The target is a DUF222 domain-containing protein from Demequina.

Target sequence: MGLERTHREVIRLRAEYRQEPRAGALRLAQQLSWYSMELALAKQYDKSEQAWAEAFDVARHVLDEGGPTQYERTELIRIGVGAARAMRMVGLEAEATAVVEETELQYAKLVATAEDPTMVLAIRGAILGVRAEACREHGDRAGEIDVLCESVLEMLAGSEASPQIIGSMLRDPLRHLHDLLTEDAAR

Starting antibody Fv, with its heavy chain (HC) and light chain (LC) each numbered sequentially: VH: QVQLVESGGGVVQPGRSLRLSCAASGFTFFLHSMHWVRQAPGKGLEWVAVIEADGKKTYSVDSVKGRFTISRDNSKNTLFLQMNSLRAEDTAVYYCAKQPFMYKKGYGLDVWGQGTTVTVSS VL: QSVLTQPPSVSAAPGQKVTISCSGSSSNIGSNGASWYQQLPGTAPKLLIYDNDERASGIPDRFSGSKSGTSTTLGITGLQTGDEADYYCGTWDSSLNAGVFGGGTKLTVL

Folding the sequences together gives this model.
Amino acid sequence: MGLERTHREVIRLRAEYRQEPRAGALRLAQQLSWYSMELALAKQYDKSEQAWAEAFDVARHVLDEGGPTQYERTELIRIGVGAARAMRMVGLEAEATAVVEETELQYAKLVATAEDPTMVLAIRGAILGVRAEACREHGDRAGEIDVLCESVLEMLAGSEASPQIIGSMLRDPLRHLHDLLTEDAAR
Amino acid sequence: QVQLVESGGGVVQPGRSLRLSCAASGFTFFLHSMHWVRQAPGKGLEWVAVIEADGKKTYSVDSVKGRFTISRDNSKNTLFLQMNSLRAEDTAVYYCAKQPFMYKKGYGLDVWGQGTTVTVSS
Amino acid sequence: QSVLTQPPSVSAAPGQKVTISCSGSSSNIGSNGASWYQQLPGTAPKLLIYDNDERASGIPDRFSGSKSGTSTTLGITGLQTGDEADYYCGTWDSSLNAGVFGGGTKLTVL
């Protein structure tokens, strides 16, 4: 993925955003976040910070006039989770943690107004997945197990409402937890 | 426009406390390590403290360890410096400064506030 | 004394070139990116150079930076009277776990 290609995609999404600001904001914000990371890796730090400033401003348009819908808030959280993963891949650990904490605040607001509990659980799973990755990166095995257990328990508590959908969401966290516990037993 | 505005300075007696605040605007505050730097009258710059973006790691110069605490509230875009057991040698202009979030090994402080003056005298 | 060593003053005529040195150690300039700041009288410092040789936004190309071993140098060409200021080098010191600055250099334009 080249810097020039990412910049062209930003230009394209910026044009879409100008046509339909509310509908285009989150996609542009996500692409600007990725572009900022590539600029930083290329040591173009001033441009990198300008791209983040634009991403932040664009994402705020979702918050204008009546606040975000449930769908828009879930997309803001997904963008935050993706950004935290990208930051962690390039060694920006404290920044990734700060982004995850912001997504937790947005999640709390989502829970307070939720109309679809299955979607809320899916979003919670995404946030907890990034937190588990952070524990693994820091060598905090006990913390990683605790976060994965929390994820599984929350999904199980909600599974009676949508058992097939929640069941499919459980596969990956259960497999990962199994791998961790069998690695511990083989020690 | 990126801005940092310090407040909370004043004249105090030795041994007293002050809390400095720095209000940030125009950038994504929670992505940046933030610093306090001071300058005594007629002297050079002295780095005081830094706090990482998530607020979990802090570092400070030895002369203020145990007396000064740097903290942040990311929900309010505000940086703080709690200064306890103040001494005459703490008299200085205190600047709040922003680190670009991509700097990992050294620092470049790209935006500075105007400073707030702390005078410690009996 | 300062962890980083700068000359206390330098001077040159308008239009000339001046360099300002900053000597450190392997735990600071030798291991970490160096930065340079301009402080005009009565104002906050302003970033000129970061990561050894990168100019901050809006800084003209007559300001330059370089690093060699454990030392960094600020270069100013085409000297102007408005360049009269104090100049500081700065970096992170990994053994102290602290930011460090030089003592500052007063530039006089004669």
């Amino acid at each position: 993925m080249g810097l020039e290609r990412t910049h062209r995609e930003v230009i394209r999404l910026r044009a879409e955003y100008r046509q339909e600001p509310r509908a285009g904001a989150l996609r542009l914000a996500q692409q600007l976040s990725w572009y900022s990371m590539e600029l930083a890796l290329a040591k173009q730090y001033d441009k990198s910070e300008q791209a983040w400033a634009e991403a932040f401003d664009v994402a705020r348009h979702v918050l204008d006039e009546g606040g975000p819908t449930q769908y828009e808030r879930t997309e803001l959280i997904r963008i935050g989770v993706g950004a935290a993963r990208a930051m962690r891949m390039v060694g920006l650990e404290a920044e990734a943690t700060a982004v995850v904490e912001e997504t937790e605040l947005q999640y709390a607001k989502l829970v307070a107004t939720a109309e679809d509990p299955t979607m809320v659980l899916a979003i919670r799973g995404a946030i907890l997945g990034v937190r588990a990755e952070a524990c693994r990166e820091h060598g905090d095995r006990a913390g990683e197990i605790d976060v994965l257990c929390e994820s599984v328990l929350e999904m199980l508590a909600g599974s009676e409402a949508s058992p097939q959908i929640i069941g499919s969401m459980l596969r990956d966290p259960l497999r990962h937890l199994h791998d961790l516990l069998t690695e511990d037993a083989a020690r | 426009q990126v801005q940092l505005v310090e407040s909370g300075g004043g004249v105090v007696q030795p041994g007293r406390s002050l809390r400095l605040s720095c209000a940030a605007s125009g950038f994504t505050f929670f992505l940046h390590s933030m610093h306090w730097v001071r300058q005594a009258p007629g002297k050079g710059l002295e780095w005081v403290a830094v706090i990482e973006a998530d607020g979990k790691k802090t570092y400070s110069v030895d002369s203020v360890k145990g007396r000064f605490t740097i903290s942040r509230d990311n929900s309010k875009n505000t940086l703080f410096l709690q200064m306890n057991s103040l001494r005459a040698e703490d008299t200085a202009v205190y600047y709040c400064a922003k680190q670009p979030f991509m700097y990992k090994k050294g620092y470049g402080l790209d935006v500075w506030g105007q400073g707030t003056t702390v005078t410690v005298s009996s | 004394q300062s962890v980083l060593t700068q000359p206390p003053s330098v001077s040159a005529a308008p239009g000339q070139k001046v360099t300002i040195s900053c000597s450190g150690s392997s735990s600071n300039i030798g291991s970490n990116g160096a930065s340079w700041y301009q402080q005009l009288p009565g104002t906050a410092p302003k970033l000129l150079i970061y990561d050894n040789d990168e100019r901050a936004s809006g800084i003209p190309d007559r300001f330059s930076g370089s690093k060699s071993g454990t030392s960094t140098t600020l270069g100013i060409t085409g000297l102007q009277t408005g360049d009269e200021a104090d100049y500081y080098c700065g970096t992170w010191d990994s053994s102290l776990n602290a930011g460090v600055f030089g003592g500052g250099t007063k530039l006089t334009v004669l």

All structures and outcomes here are computed predictions, and none has been tested by experiment.

## Mutant 1

What happens when the starting design, our first template, takes the swaps HC A53E and HC K104L?

Prediction: The pair is computed to be strongly unfavorable, and the template stays. HC A53 originally rests against target E95, while HC K104 only grazes target G91 and L92. The mutant cannot be placed reliably on the target. A glutamate beside target E95 could bring charge repulsion, but neither swap is tested alone.

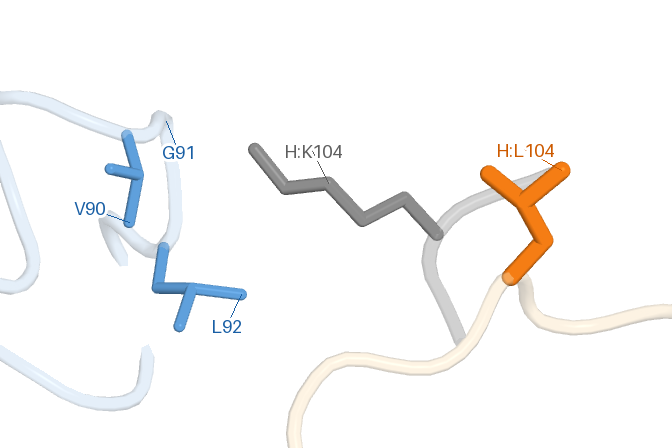
HC K104L near target V90, G91 and L92, overlaid on the template's pose, with the old side chain gray, the new one orange and target residues blue. These views use one predicted model apiece and draw its polar contacts as dashes; the discussion ignores those that don't recur across predictions.

## Mutant 2

How does the single swap HC D54N fare?

Prediction: It is computed to be highly unfavorable and is dropped. In the template, HC D54 of CDR-H2 lies against target A94, T97 and A98. Asparagine is similar in size but uncharged, and with it no dependable binding mode emerges. The old packing contacts do not explain so large an effect.

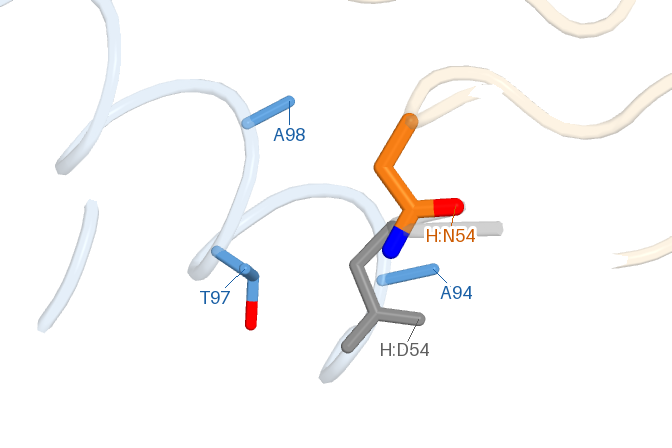
HC D54N with target A94, T97 and A98.

## Mutant 3

What comes of combining HC L31V with HC P100F?

Prediction: This combination is computed to be favorable and becomes the template. In CDR-H1, HC L31 touches target W52 and M87, and the shorter valine keeps only W52. In CDR-H3, HC P100 hardly reaches target E49, whereas phenylalanine lies against both D46 and E49. HC T28 also gains a hydrogen bond to target W52. The broad ring may add useful surface, although the credit cannot be divided between the swaps.

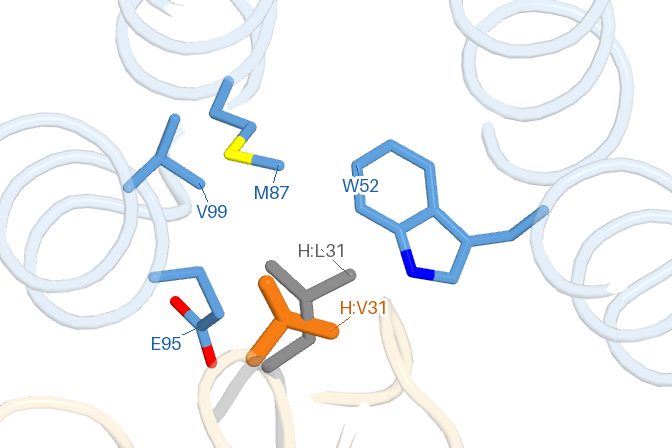
HC L31V among target W52, M87, E95 and V99.

## Mutant 4

How does the template respond to HC T28F and HC A53Q?

Prediction: The result is computed to be strongly unfavorable, so neither swap is kept. HC T28 hydrogen-bonds to target W52 and sits against W52 and F56, while HC A53 meets target A94 and E95. The mutant's placement is uncertain. Phenylalanine lacks threonine's hydroxyl and glutamine needs more room than alanine, so either could disturb the fit.

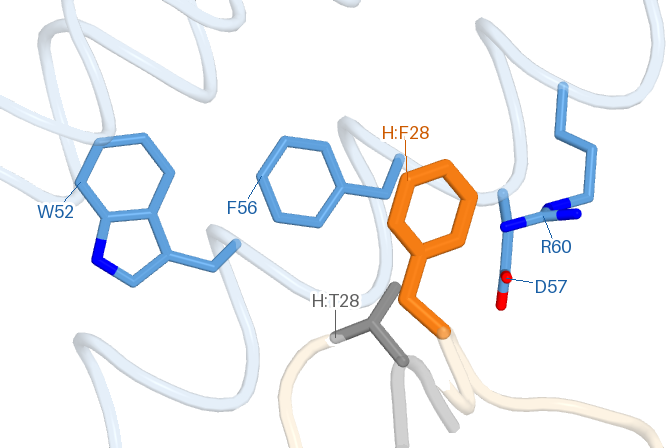
HC T28F beside target W52, F56, D57 and R60.

## Mutant 5

Do HC H32R and HC E52L help or hurt?

Prediction: Together they are computed to be unfavorable, and the template stands. HC H32 only brushes target E49, but arginine forms a salt bridge with target D57. Leucine at HC 52 touches target A94, as glutamate does.

The antibody also shifts. HC T28 trades its hydrogen bond from target W52 to D57, HC V31 moves from target W52 to F56, and HC F100 leaves target E49. The new salt bridge apparently does not offset the other changes.

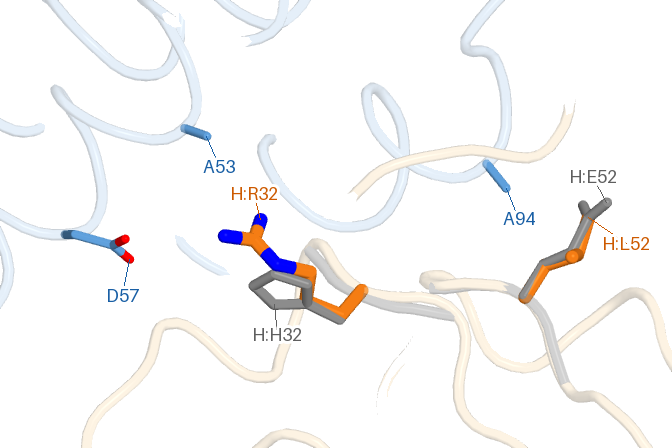
HC H32R and HC E52L with target A53, D57 and A94, the template overlaid on the new pose.

## Mutant 6

What is the effect of HC A53L together with LC D51S?

Prediction: This mutant is computed to be very unfavorable and is set aside. HC A53 nestles against target A94 and E95, and LC D51 has only a glancing contact with target Y45. No reliable pose is found after the swaps. Glutamate, glutamine and leucine at HC 53 all accompany large losses, which suggests limited room, though each comes with a second swap.

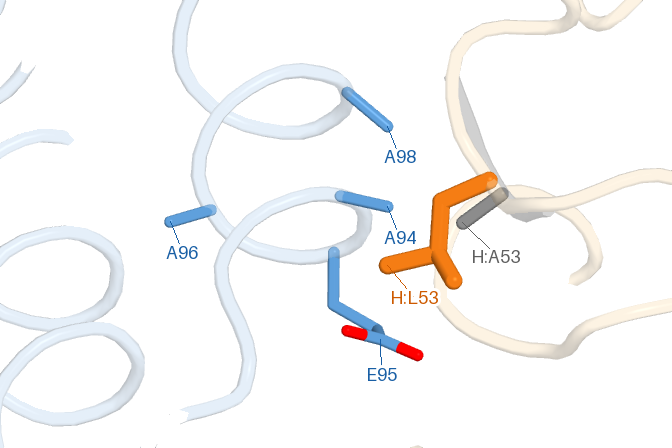
HC A53L overlaid on the template's pose, near target A94, E95, A96 and A98.

## Mutant 7

In CDR-L2, what do LC E54W and LC S57N do?

Prediction: They are computed to be unfavorable and are not carried forward. Tryptophan at LC 54 settles against target K43 and Q44, where glutamate scarcely reaches K43. However, the backbone hydrogen bond from LC S57 to target D46 disappears, and asparagine merely skims target D46 and Q50. That bond may be worth more than the added packing.

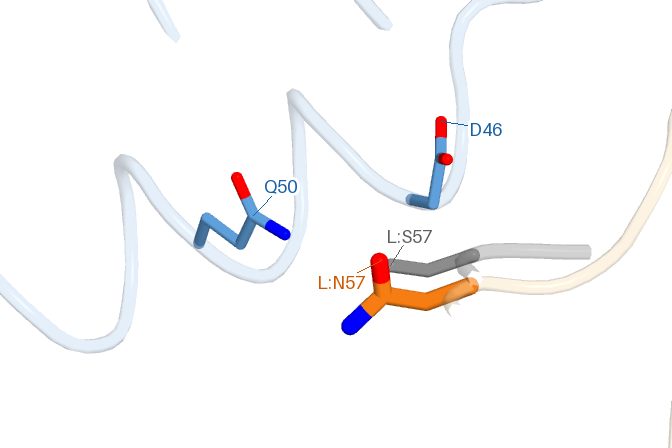
LC S57N next to target D46 and Q50.

## Mutant 8

What follows from HC F101S and HC Y103R in CDR-H3?

Prediction: The pair is computed to be favorable, and both swaps enter the template. HC F101 lies against target M37, W52 and M87, with its backbone bonded to target E49. Serine gives up that packing and hydrogen-bonds to E49 through its side chain. Arginine at HC 103 keeps tyrosine's contact with target Y45, adds L92, and bonds to the backbone of target V90, while its own backbone bonds to E49.

The pose moves as well. HC T28 exchanges its bond to target W52 for bonds with F56 and D57, HC V31 leaves target W52, and HC F100 leaves target E49. Hydrogen-bond donors gathered around this acidic residue plausibly make up for the lost packing.

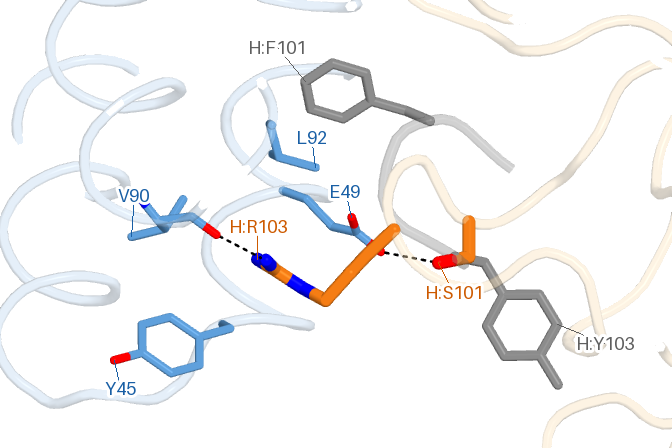
HC F101S and HC Y103R with target Y45, E49, V90 and L92, the previous template overlaid on the new pose.

## Mutant 9

Where do HC M102L and HC G106F take the design?

Prediction: The change is computed to be strongly unfavorable, leaving the template as it is. HC M102 spans target E49, A53, L92 and E95. Leucine retains the backbone bond to E49 and the packing with E49 and L92, but loses A53 and E95. Neither residue at HC 106 makes a lasting target contact, and HC T28 loses its bond to the backbone of target D57. Methionine's reach may matter, or replacing glycine may strain the loop.

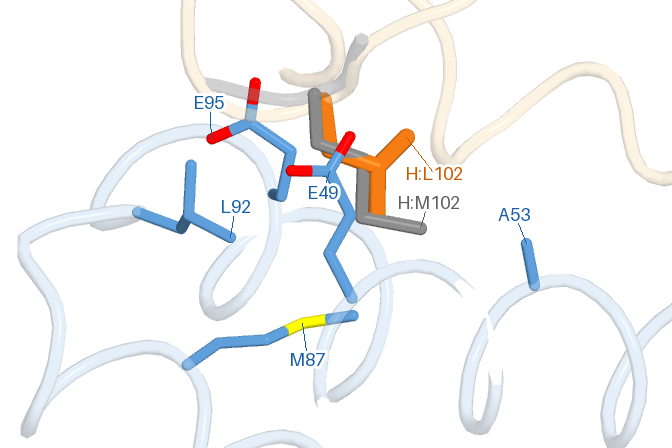
HC M102L among target E49, A53, M87, L92 and E95.

## Mutant 10

What if CDR-H1 carries HC T28H and HC F30H?

Prediction: These histidines are computed to be highly unfavorable and are discarded. HC T28 is hydrogen-bonded to target F56 and D57, and HC F30 covers target A98, V99 and E102. The mutant has no well-defined position on the target. Histidine probably reproduces neither threonine's compact bonding geometry nor phenylalanine's nonpolar face, though their separate costs are unknown.

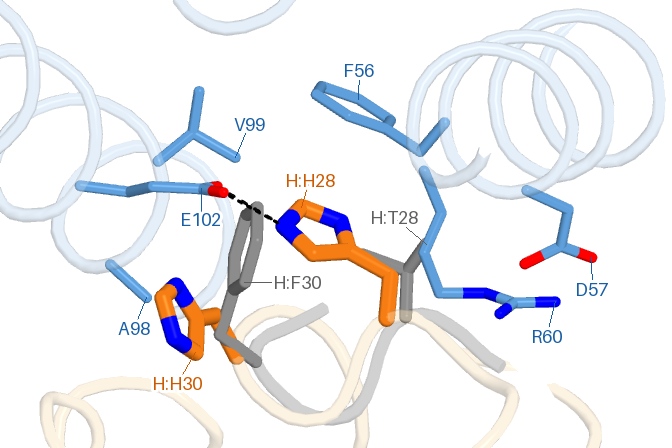
HC T28H and HC F30H with target F56, D57, R60, A98, V99 and E102.

## Mutant 11

How do HC D54V and HC M102A perform together?

Prediction: Computed to be very unfavorable, they stay out of the template. HC D54 touches target A94 and T97, and HC M102 stretches across target E49, A53, L92 and E95. The mutant's pose is too uncertain to assign contacts. Alanine is probably too short to fill methionine's space, and losing the aspartate may also contribute, as in mutant 2.

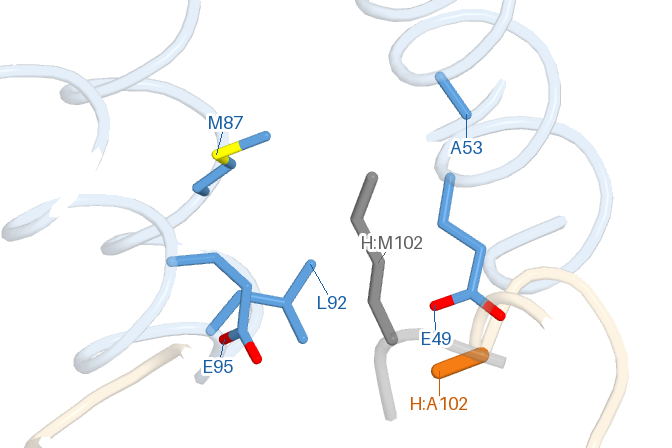
HC M102A overlaid on the template's pose, with target E49, A53, M87, L92 and E95.

## Mutant 12

What does the framework swap LC Y50F do?

Prediction: Removing this hydroxyl is computed to be unfavorable, so tyrosine stays. LC Y50 lightly touches target Q50, whereas phenylalanine has no persistent target contact. HC R103 also loses its packing against target Y45, which suggests that the tyrosine helps indirectly by positioning CDR-H3.

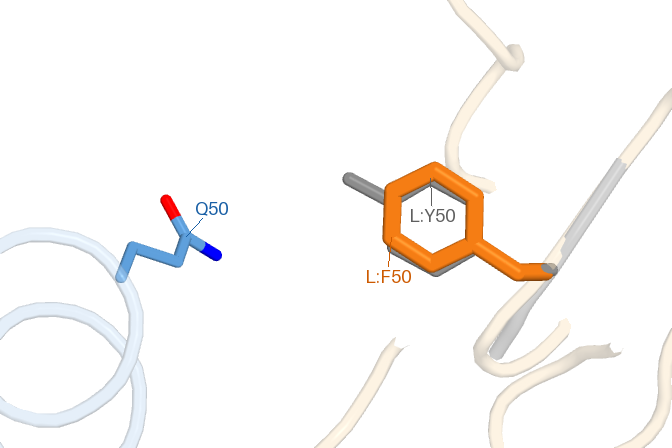
LC Y50F near target Q50.

## Mutant 13

How does HC V31H compare with the template?

Prediction: The swap is computed to be strongly unfavorable and is not adopted. HC V31 leans on target F56, but with histidine the complex cannot be modelled with confidence. A rigid, polar ring may be a poor match for this hydrophobic patch.

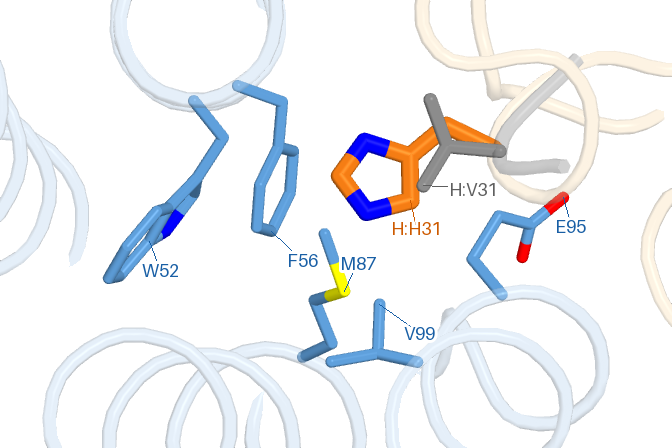
HC V31H overlaid on the template's pose, among target W52, F56, M87, E95 and V99.

## Mutant 14

What results from HC F27W plus HC S101D?

Prediction: The outcome is computed to be highly unfavorable, and the template is retained. Tryptophan at HC 27 rests on target F56, where phenylalanine only grazes target D57 and R60. At HC 101, serine's hydrogen bond to target E49 gives way to a negative charge close to that glutamate. HC T28 also loses hydrogen bonds with target F56 and D57. Repulsion and a disturbed CDR-H1 are both plausible causes.

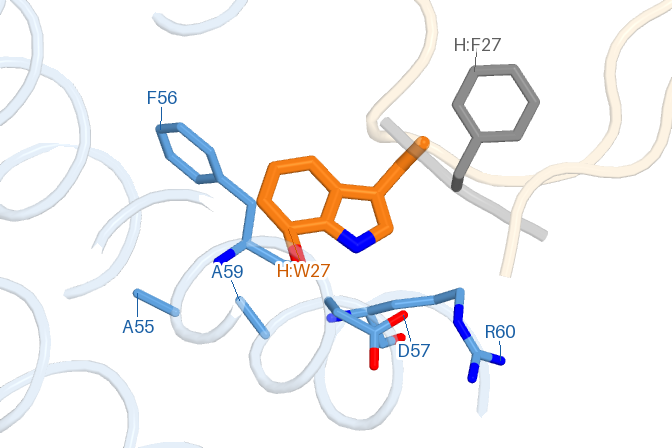
HC F27W with target F56, D57 and R60, the template overlaid on the new pose.

## Mutant 15

How does HC V31L compare with the template?

Prediction: Leucine, the starting residue here, is computed to be favorable, and this mutant becomes the template. Like valine, it contacts target F56, and neighboring HC F30 now reaches F56 too. The larger aliphatic side chain seems to fill this patch better in the current pose. Valine's part in mutant 3 remains unclear, since it comes there with another swap and in a different pose.

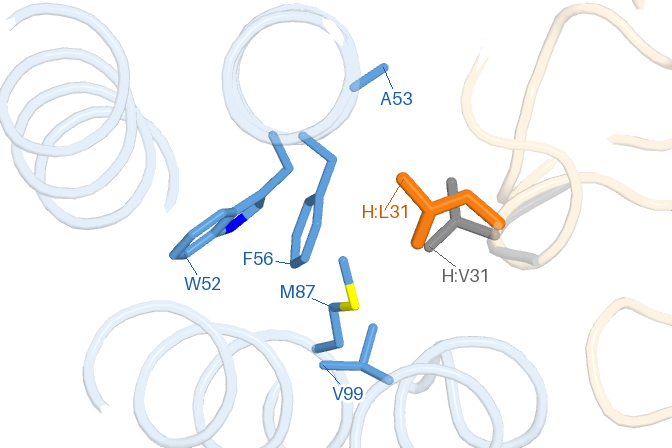
HC V31L among target W52, A53, F56, M87 and V99.

## Mutant 16

What happens with HC D54A and HC M102S?

Prediction: This pair is computed to be very unfavorable and is left behind. Alanine at HC 54 keeps target T97 and A98 but loses A94. Serine at HC 102 hydrogen-bonds to target E95, giving up methionine's broad packing and the backbone bond to target E49. Elsewhere, HC K56 gains a salt bridge with target E101, and LC D51 is no longer close to the like charge of target D46. The lost contacts appear to outweigh these gains.

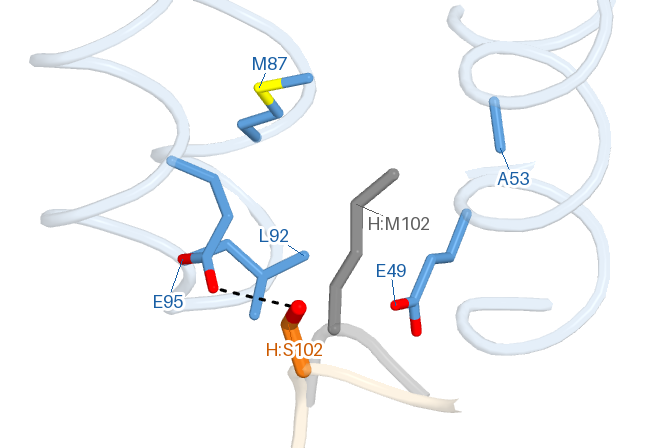
HC M102S with target E49, A53, M87, L92 and E95.

## Mutant 17

What is the outcome of HC D54N with HC R103M?

Prediction: The mutant is computed to be unfavorable, so the template holds. Asparagine at HC 54 preserves the contacts with target A94, T97 and A98, so it can be accommodated here, unlike in mutant 2. Methionine at HC 103 lies against target Y45, E49 and L92 and keeps the backbone bond to E49. It lacks the salt bridge that arginine makes to target E49 in this template, and the bond to the backbone of target V90. Those losses could explain the result, though HC D54N may share the cost.

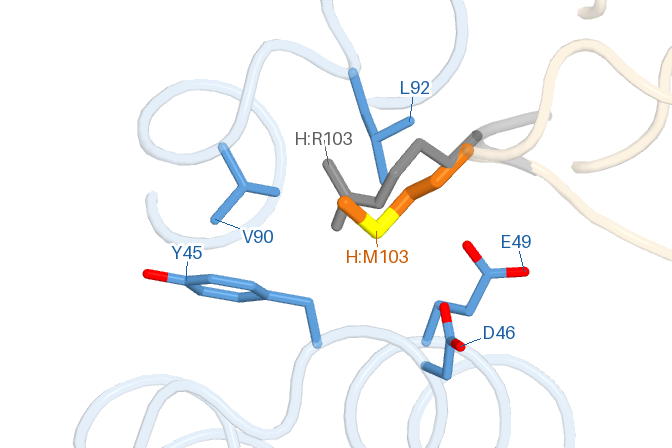
HC R103M beside target Y45, D46, E49, V90 and L92.

## What the predictions favor

The best design overall is mutant 15, which differs from the start by HC P100F, HC F101S and HC Y103R and is computed to be far more favorable.

Its sequence: VH: QVQLVESGGGVVQPGRSLRLSCAASGFTFFLHSMHWVRQAPGKGLEWVAVIEADGKKTYSVDSVKGRFTISRDNSKNTLFLQMNSLRAEDTAVYYCAKQFSMRKKGYGLDVWGQGTTVTVSS VL: QSVLTQPPSVSAAPGQKVTISCSGSSSNIGSNGASWYQQLPGTAPKLLIYDNDERASGIPDRFSGSKSGTSTTLGITGLQTGDEADYYCGTWDSSLNAGVFGGGTKLTVL

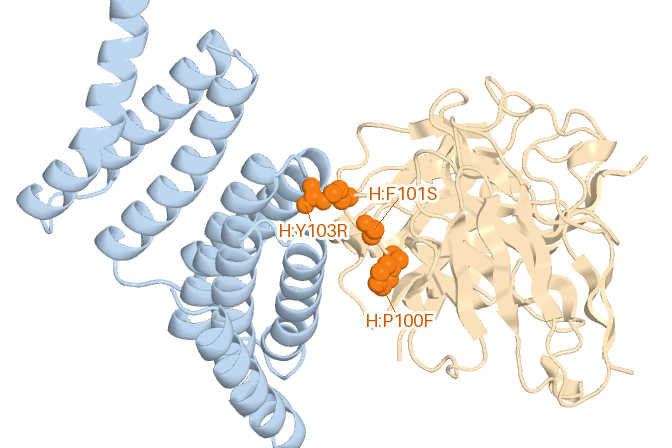
The whole final complex, with the target pale blue, the binder pale orange and the side chains that differ from the start as orange spheres.

The predictions favor a CDR-H3 that surrounds target E49 with hydrogen-bond donors and positive charge. That means a small hydroxyl at HC 101, a long, flexible, nonpolar side chain at HC 102 that reaches target A53, L92 and E95, and an arginine at HC 103 that also engages target Y45 and V90. These preferences come from paired swaps, as does phenylalanine at HC 100, which has no firm target contact in the final model.

Around target F56 and D57, the favored residues are a hydrogen-bonding threonine at HC 28, a nonpolar ring at HC 30 and leucine at HC 31. Along the target helix bearing A94 to A98, they are a small alanine at HC 53 and aspartate at HC 54. LC Y50 does better with its hydroxyl.

The predictions argue against bulk at HC 28 or HC 53, histidine at HC 31, an acid at HC 101 and shorter side chains at HC 102. An added salt bridge or packing contact is not expected to be enough if the established contacts around target E49, F56 and D57 are lost.